Interviewer: The target is a DUF2249 domain-containing protein from Pseudomonadota: MMNKPNQTPPAPATLDGDGCWQLDLRGLAPPQPMVTILRHLEEHAADGRALVVRLERDPVMLYPELAERGWEARPLDGEAGEVRLRLQRA

The starting antibody Fv is: VH: QVQLVQSGAEVKKPGSSVKVSCKASGGSFSGQINSWVRQAPGQGLEYLGYILHAYGFINYNEKFKGRVTITADKSTSTAYMELSSLRSEDTAVYYCARLVKSYSGSQPYYLVWGQGTMVTVSS VL: DVVMTQSPLSLPVTLGQPASISCRSSQSDEDDILLRSVNWFQQRPGQSPRRLIYKDTNRDSGVPDRFSGSGSGTDFTLKISRVEAEDVGVYYCMQRLGGQITFGQGTKLEIK

Computed backbone of the complex, before any changes:
């Protein structure tokens, strides 16, 4: 039995009314927020949609991974204790 | 097309520092990855570090921690690598490389290299 | 620490024949598959390196389709379907895994 201590599976990504993917990754321990983001980008590479992510901290190790895959991150205004990024193809 | 032009060859004494520049020619500085790699005579490639200026992110090879400093000047489209406390084994050709955004649509980025800068460290 | 081991280190090839270069990473983790990027570089005599393949299988801009990358887990391969005279040089694999970047030792390709 595989047991990942301190982890709840991330909520599934959802499409918002503007056709952008939404992911809330707060409450996940590293590296799970980054892995979840990169898996989403790989699975949805062809659809051309942006992804908005909500995180507890600045995901410094994500940025080089995005650059290699041709994605850019733009910060959005977020709630206190939140980092919100819009990810989209460069 | 973007071209990277590096500063000229340098001869240095042990214990000193060297700062190599890498300027983009024929284009603007993007916020993309600027990397530094070196190659000792007759040897393979060795990574030094990179800067992702747009996000304030820098990564260094742990082997060179404390001796290497990588910076960029967006206004001049120039990246820099400084290596301090030079030793004879730091004799190498130092290359910069930049990941440049492609607008062709088939590939998001491509990698451009500078011509290399020979740094010789001798007594 | 990650080590990238290339094989062979010397590769004599007859013009027009295929060539294959292997590279093995000393470390892999299930979650690292998404974080791992294996790149291949060519360095012709007296020239700067040139990236051929990024993120395991993607050809960089201007790279002929006779070059292909493949692999998974810890084992990666660069293939040249038909070697041409201009392919002479040293080939390096490189793994990026999170913040770690490691080159292989190089494979010298030469025409016999």
């Amino acid at each position: 039995m595989m047991n990942k201590p301190n982890q709840t599976p991330p909520a599934p990504a959802t499409l918002d009314g503007d056709g952008c993917w939404q992911l809330d990754l707060r409450g996940l321990a590293p590296p799970q927020p980054m892995v979840t983001i990169l898996r989403h980008l790989e699975e949805h590479a062809a659809d051309g949609r942006a992804l908005v992510v909500r995180l507890e901290r600045d995901p410094v190790m994500l940025y080089p991974e995005l650059a290699e895959r041709g994605w850019e991150a733009r910060p959005l205004d977020g709630e206190a204790g939140e980092v919100r990024l819009r990810l989209q193809r460069a | 097309q973007v071209q990277l032009v590096q500063s000229g060859a340098e001869v240095k004494k042990p214990g000193s520092s060297v700062k190599v520049s890498c300027k983009a020619s024929g284009g603007s500085f993007s916020g993309q990855i600027n990397s530094w790699v070196r190659q000792a005579p007759g040897q393979g490639l060795e990574y030094l570090g990179y800067i992702l200026h747009a996000y304030g992110f820098i990564n260094y090879n742990e082997k060179f921690k404390g001796r290497v400093t990588i910076t960029a000047d967006k206004s001049t489209s120039t990246a820099y690598m400084e290596l301090s406390s030079l030793r004879s084994e730091d004799t190498a050709v130092y290359y910069c490389a930049r990941l440049v955004k492609s607008y062709s649509g088939s590939q998001p980025y491509y990698l451009v290299w500078g011509q290399g800068t020979m740094v010789t460290v001798s007594s | 620490d990650v080590v990238m081991t290339q094989s062979p280190l010397s590769l004599p090839v007859t013009l027009g024949q295929p060539a294959s270069i292997s590279c093995r990473s000393s470390q892999s983790d299930e979650d690292d598959i998404l974080l791992r990027s294996v790149n291949w570089f060519q360095q012709r005599p007296g020239q700067s390196p040139r990236r051929l393949i990024y993120k395991d299988t993607n050809r960089d801009s201007g790279v002929p389709d006779r070059f292909s990358g493949s692999g998974s887990g810890t084992d990666f391969t660069l293939k040249i379907s038909r070697v041409e005279a201009e392919d002479v040089g040293v080939y390096y694999c490189m793994q990026r895994l999170g913040g770690q970047i490691t080159f292989g030792q190089g494979t010298k390709l030469e025409i016999k």

Designer: Every structure here, and every gain, loss or tie in binding, is a computational estimate rather than a measurement.

Interviewer: Numbering each chain sequentially, the first variant is heavy-chain F29I with light-chain L34I+G98L. F29 has no stable contact, L34 hydrogen-bonds through its backbone to target R69, and G98 grazes target M61 and E65. True or false: it outperforms the start.

Designer: True, as predicted here, and it becomes the baseline. I34 keeps the backbone bond and nestles against target V35, L38, R39 and E42, while light-chain D31 gains a salt bridge to R39. I29 and L98 add little contact, so better coverage of that helix may explain the gain, though no mutation is isolated.

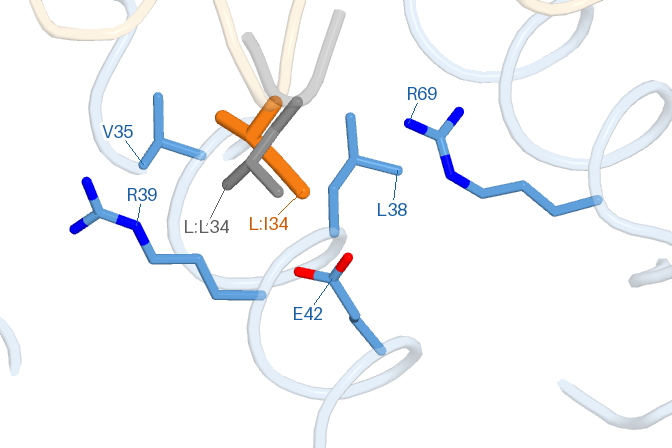
Light-chain L34I, old side chain gray and new orange, with target V35, L38, R39, E42 and R69 in blue. These views use one predicted model apiece and draw its polar contacts as dashes; the text goes by what most predictions agree on, which may be fewer bonds.

Interviewer: Would heavy-chain Y50T with light-chain D29S+I34A hold the target more firmly? Y50 touches target V60 and P64, D29 pairs with target K4, and I34 covers that helix.

Designer: No, the modelled grip is about as firm, so the baseline stays. T50 and S29 lose their contacts, and A34 only brushes target V35 and R39. Heavy-chain packing rearranges, but the contacts don't clearly explain the tie.

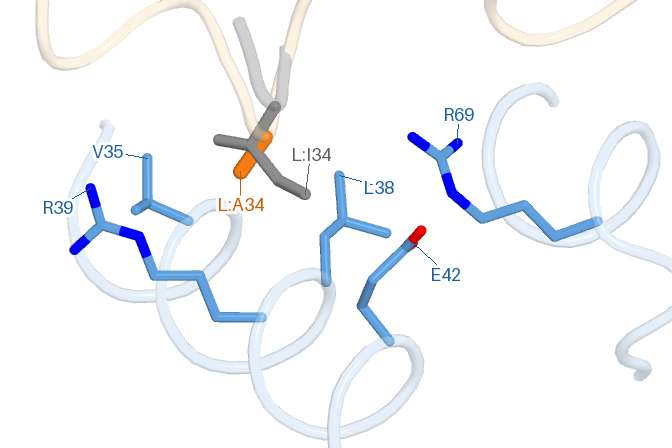
Light-chain I34A beside target V35, L38, R39, E42 and R69.

Interviewer: Is heavy-chain L52I+Y109L with light-chain I101Y an improvement or a regression? L52 rests on target Y63, Y109 on target A67 and A90, and I101 has no regular partner.

Designer: A predicted improvement, and all three carry forward. The pose shifts: I52 meets target P64, L109 meets target R69 and G70, and Y101 hydrogen-bonds to target E68. The new bond or the reseating could be responsible.

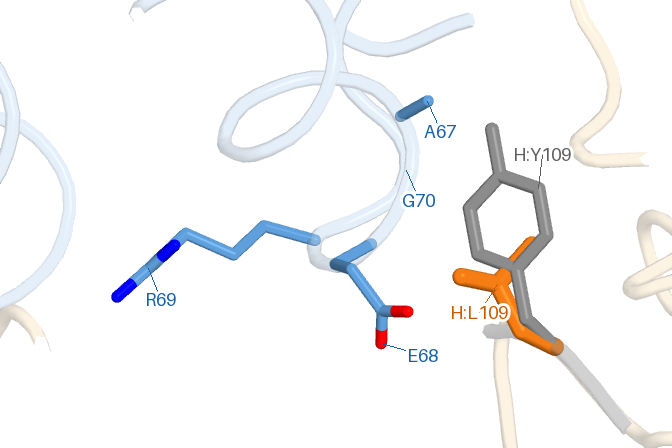
Heavy-chain Y109L near target A67, E68, R69 and G70, with the old binder laid onto the new pose.

Interviewer: True or false: heavy-chain A54K+F57T with light-chain L35Y costs some binding. A54 makes no lasting contact, F57 covers target V60, M61 and P64, and L35 touches target M34 and V35.

Designer: False; computed binding rises, making this the baseline. K54 forms a salt bridge with target E72, and the larger Y35 also reaches target P31. Those additions plausibly outweigh the packing that the small T57 gives up.

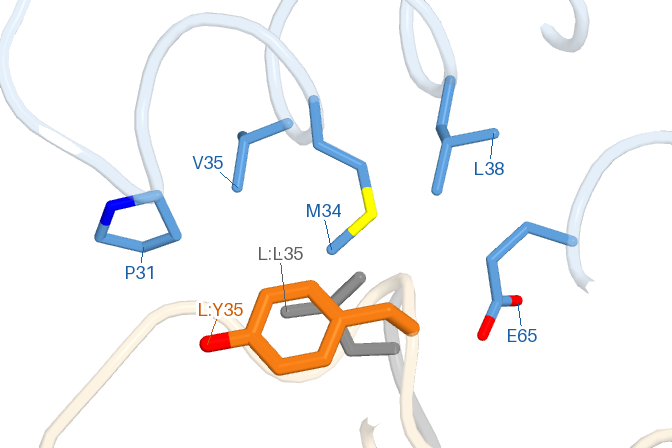
Light-chain L35Y with target P31, M34, V35, L38 and E65.

Interviewer: Does light-chain D32L+Y35L+R96K gain or lose affinity? D32 pairs with target R39, Y35 lies on target P31, M34 and V35, and R96 pairs with target E65 and E68.

Designer: It loses predicted affinity and is dropped. L35 and K96 keep those partners, but uncharged L32 cannot form the salt bridge, and light-chain I34 loses its hold on target L38 and R69. Either loss could matter.

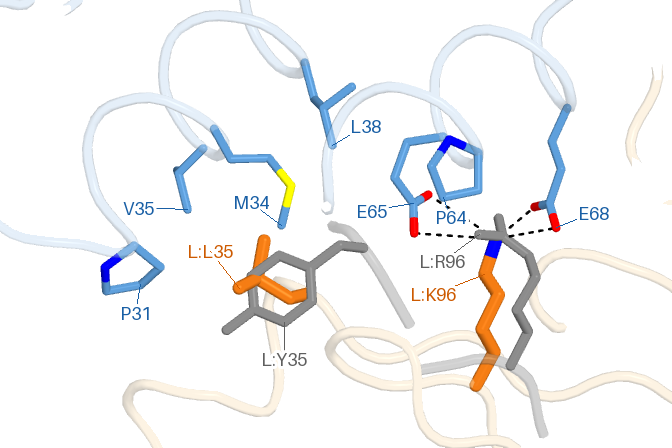
Light-chain Y35L+R96K with target P31, M34, V35, E65 and E68.

Interviewer: Is light-chain D32L+Y35F an upgrade? It replaces the same partner of target R39 and the same ring over target P31, M34 and V35.

Designer: No, a predicted downgrade. F35 keeps that packing and adds target L38, while L32 again lacks a steady contact. The missing salt bridge is the likely culprit, although both variants also remove the tyrosine hydroxyl.

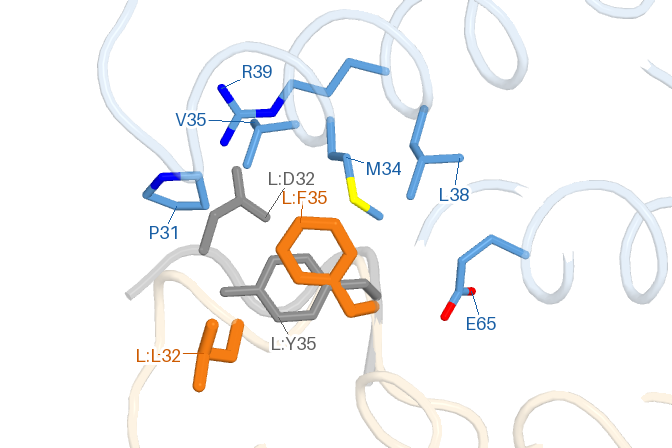
Light-chain D32L+Y35F with target P31, M34, V35, L38 and R39.

Interviewer: Take heavy-chain I52T with light-chain I34L+L98R. I52 touches target Y63 and P64, I34 spans target V35, L38, R39 and E42, and L98 skims target M34 and M61. True or false: this beats the baseline.

Designer: False, it is expected to fall far short. The pose moves, T52 loses P64, L34 loses V35 and E42, and heavy-chain K54 parts from target E72. R98 brings a charge beside nonpolar M61. Poorer packing and the broken salt bridge probably both contribute.

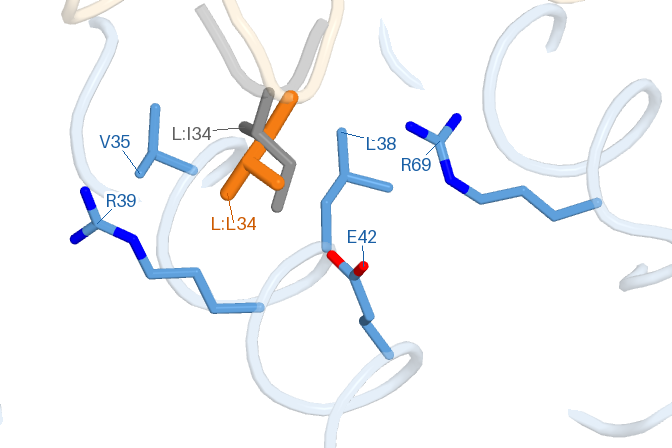
Light-chain I34L against target V35, L38, R39, E42 and R69.

Interviewer: Would heavy-chain L109V with light-chain Y35I+L98I grip more firmly? L109 now touches target E68, Y35 covers target P31, M34 and V35, and L98 grazes target M34 and M61.

Designer: No, about as firmly in the prediction, so the baseline stands. V109 keeps E68, I35 retains only V35, and I98 settles onto both methionines. Hydrophobic contact gained in one loop may offset that lost in another.

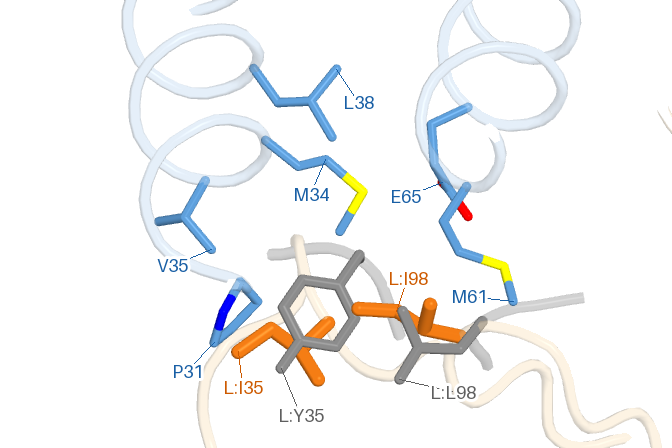
Light-chain Y35I+L98I with target P31, M34, V35 and M61.

Interviewer: Light-chain D32A+K55D+R96H: improvement or regression? D32 pairs with target R39, K55 sits near the similarly charged target R69, and R96 bridges target E65 and E68.

Designer: A large predicted regression. The antibody cannot be placed reliably, so its new contacts are unknown. Alanine and a mostly neutral histidine would presumably forfeit the salt bridges; the effect of D55 cannot be separated.

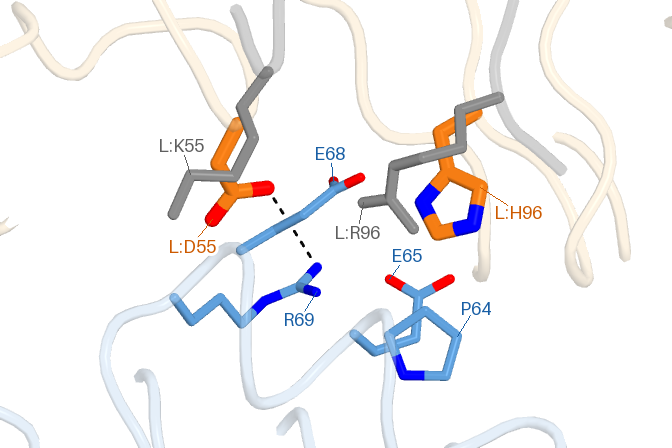
Light-chain K55D+R96H with target P64, E65, E68 and R69.

Interviewer: True or false: heavy-chain T57F with light-chain D31E sacrifices binding. T57 only brushes target V60 and Y63, and D31 currently has no stable contact.

Designer: False; predicted binding improves, and both mutations join the baseline. The restored ring covers target V60, M61 and P64, while E31 stays unengaged. Filling that nonpolar patch is the likelier explanation, suggesting the earlier F57T variant gained despite losing the ring.

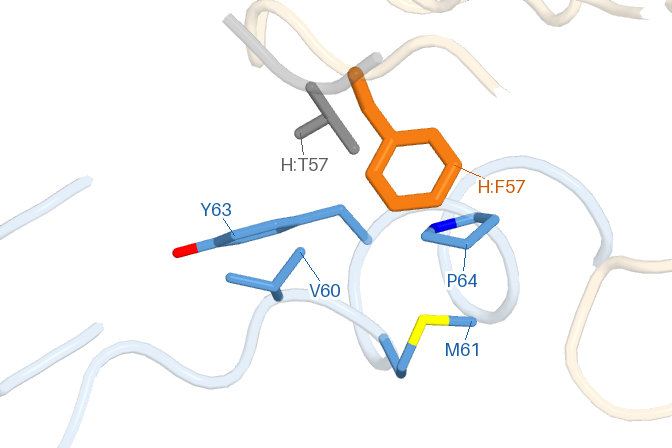
Heavy-chain T57F with target V60, M61, Y63 and P64.

Interviewer: Does affinity rise or fall with heavy-chain K54F+Y55V and light-chain R96I? K54 pairs with target E72, Y55 touches target Y63 and hydrogen-bonds to the A73 backbone, and R96 bridges target E65 and E68.

Designer: Computed affinity falls sharply. In a shifted pose, F54 packs broadly, including on target Y63, L66 and A67, and V55 touches Y63 and A73, but I96 disengages. Added nonpolar contact apparently cannot replace the salt bridges and hydrogen bond.

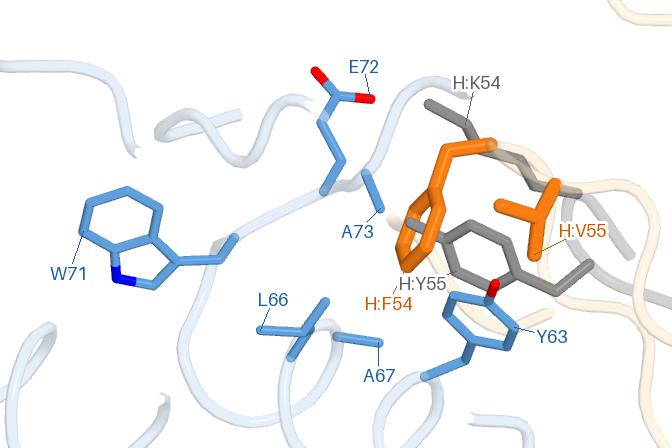
Heavy-chain K54F+Y55V with target Y63, L66, A67, E72 and A73.

Interviewer: Is heavy-chain L99F with light-chain I34L+Y35R an upgrade? L99 touches target E68, I34 spans the target helix from V35 to E42, and Y35 rests on target M34 and V35.

Designer: No, a steep modelled downgrade. F99 keeps E68, but the pose changes, L34 slides to target P31, M34 and V35, and R35 finds no steady partner. Arginine probably suits this nonpolar patch poorly, though the other mutations may share the blame.

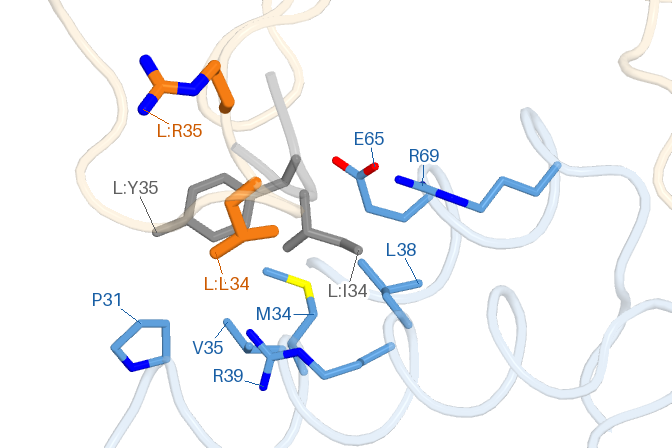
Light-chain I34L+Y35R with target P31, M34, V35, L38 and R39.

Interviewer: True or false: heavy-chain I52T+F57M with light-chain I34L outperforms the baseline. I52 touches target P64, F57 covers target V60, M61 and P64, and I34 holds its usual helix.

Designer: False, it is predicted to underperform. The antibody reseats, with T52 on target Y63 and M57 on target Y63 and P75. L34 loses target V35 and L38, and heavy-chain Y55 loses its hydrogen bond. Side-chain shape seems to matter beyond hydrophobicity.

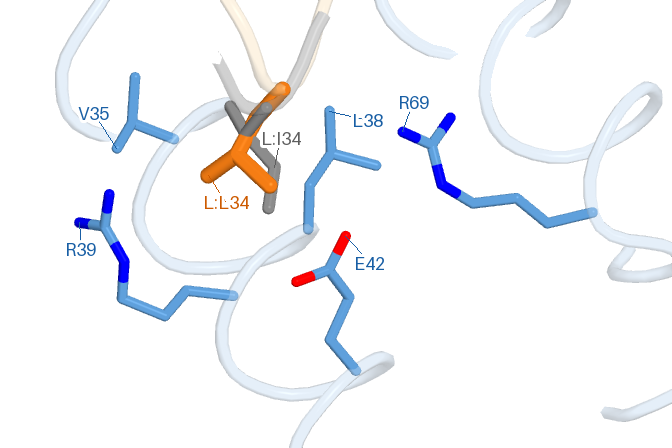
Light-chain I34L beside target V35, L38, R39, E42 and R69.

Interviewer: Would heavy-chain I33N+Y55L with light-chain E31Q hold on more firmly? I33 lies against target A67 and E68, Y55 engages target Y63 and A73, and E31 has no regular partner.

Designer: No, far less firmly by prediction, and no dependable pose emerges. Possibly polar asparagine spoils the packing, while leucine lacks both tyrosine's ring and its hydroxyl.

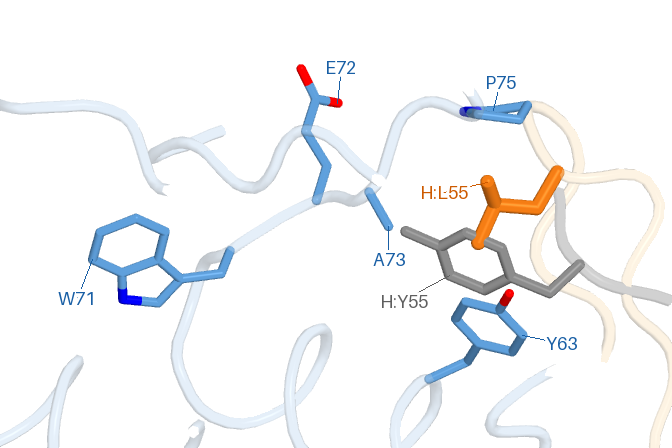
Heavy-chain Y55L with target Y63, W71, E72, A73 and P75.

Interviewer: Is light-chain K55N+Y101R an improvement or a regression? In this baseline, K55 pairs with target E42 and Y101 just grazes target E68.

Designer: A predicted regression. R101 gains a salt bridge to E68, but N55 loses the one to E42, and light-chain I34 loses target V35, L38 and R69. The new pairing may add little because light-chain R96 already engages E68.

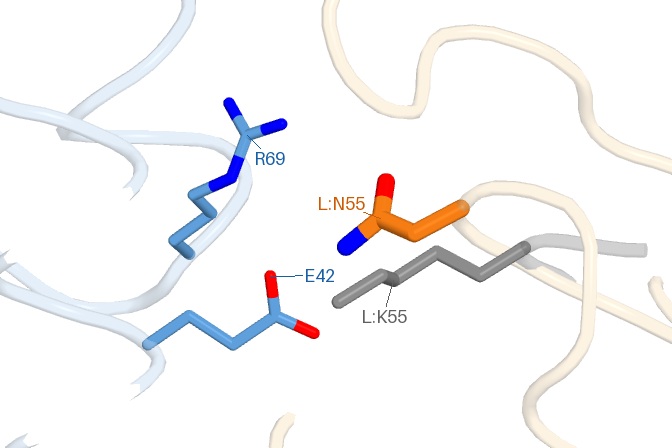
Light-chain K55N with target E42 and R69.

Interviewer: Which design comes out best overall?

Designer: The one carrying heavy-chain F29I+L52I+A54K+Y109L and light-chain D31E+L34I+L35Y+G98L+I101Y. It has a confidently modelled interface and far better predicted binding than the start: VH: QVQLVQSGAEVKKPGSSVKVSCKASGGSISGQINSWVRQAPGQGLEYLGYIIHKYGFINYNEKFKGRVTITADKSTSTAYMELSSLRSEDTAVYYCARLVKSYSGSQPLYLVWGQGTMVTVSS VL: DVVMTQSPLSLPVTLGQPASISCRSSQSDEEDIIYRSVNWFQQRPGQSPRRLIYKDTNRDSGVPDRFSGSGSGTDFTLKISRVEAEDVGVYYCMQRLLGQYTFGQGTKLEIK

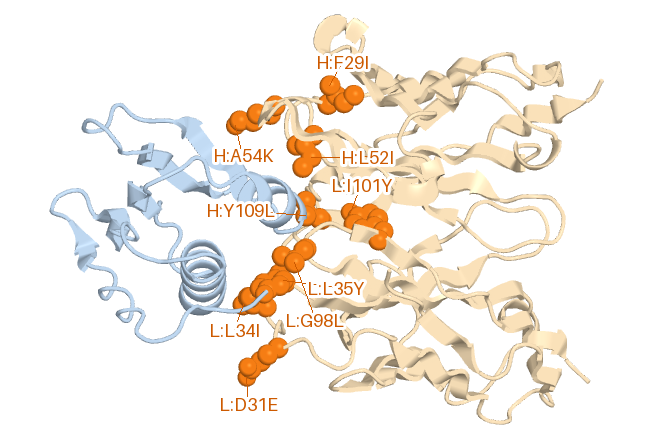
The final complex, target pale blue and binder pale orange, with side chains that differ from the start as orange spheres.

Interviewer: What does this target want from a binder?

Designer: Since the mutations come in groups, individual roles are inferences. The predictions favor well-fitted nonpolar packing: heavy-chain F57 on target V60, M61 and P64, heavy-chain I33 and I52 along the same helix, and heavy-chain Y55 on target Y63 with a hydrogen bond to A73. On the other helix, they favor light-chain I34 beside an aromatic or hydrophobic residue at 35.

They also favor complementary charges: light-chain R96 for target E65 and E68, heavy-chain K54 for target E72, light-chain K55 for target E42, and probably light-chain D32, which pairs with target R39 in earlier baselines.

They disfavor removing those charges, replacing heavy-chain Y55, making heavy-chain 33 or 52 polar, and putting arginine at light-chain 35 or 98. Every variant returning light-chain 34 to leucine loses predicted binding, yet one with alanine ties, so fit there may count for more than size.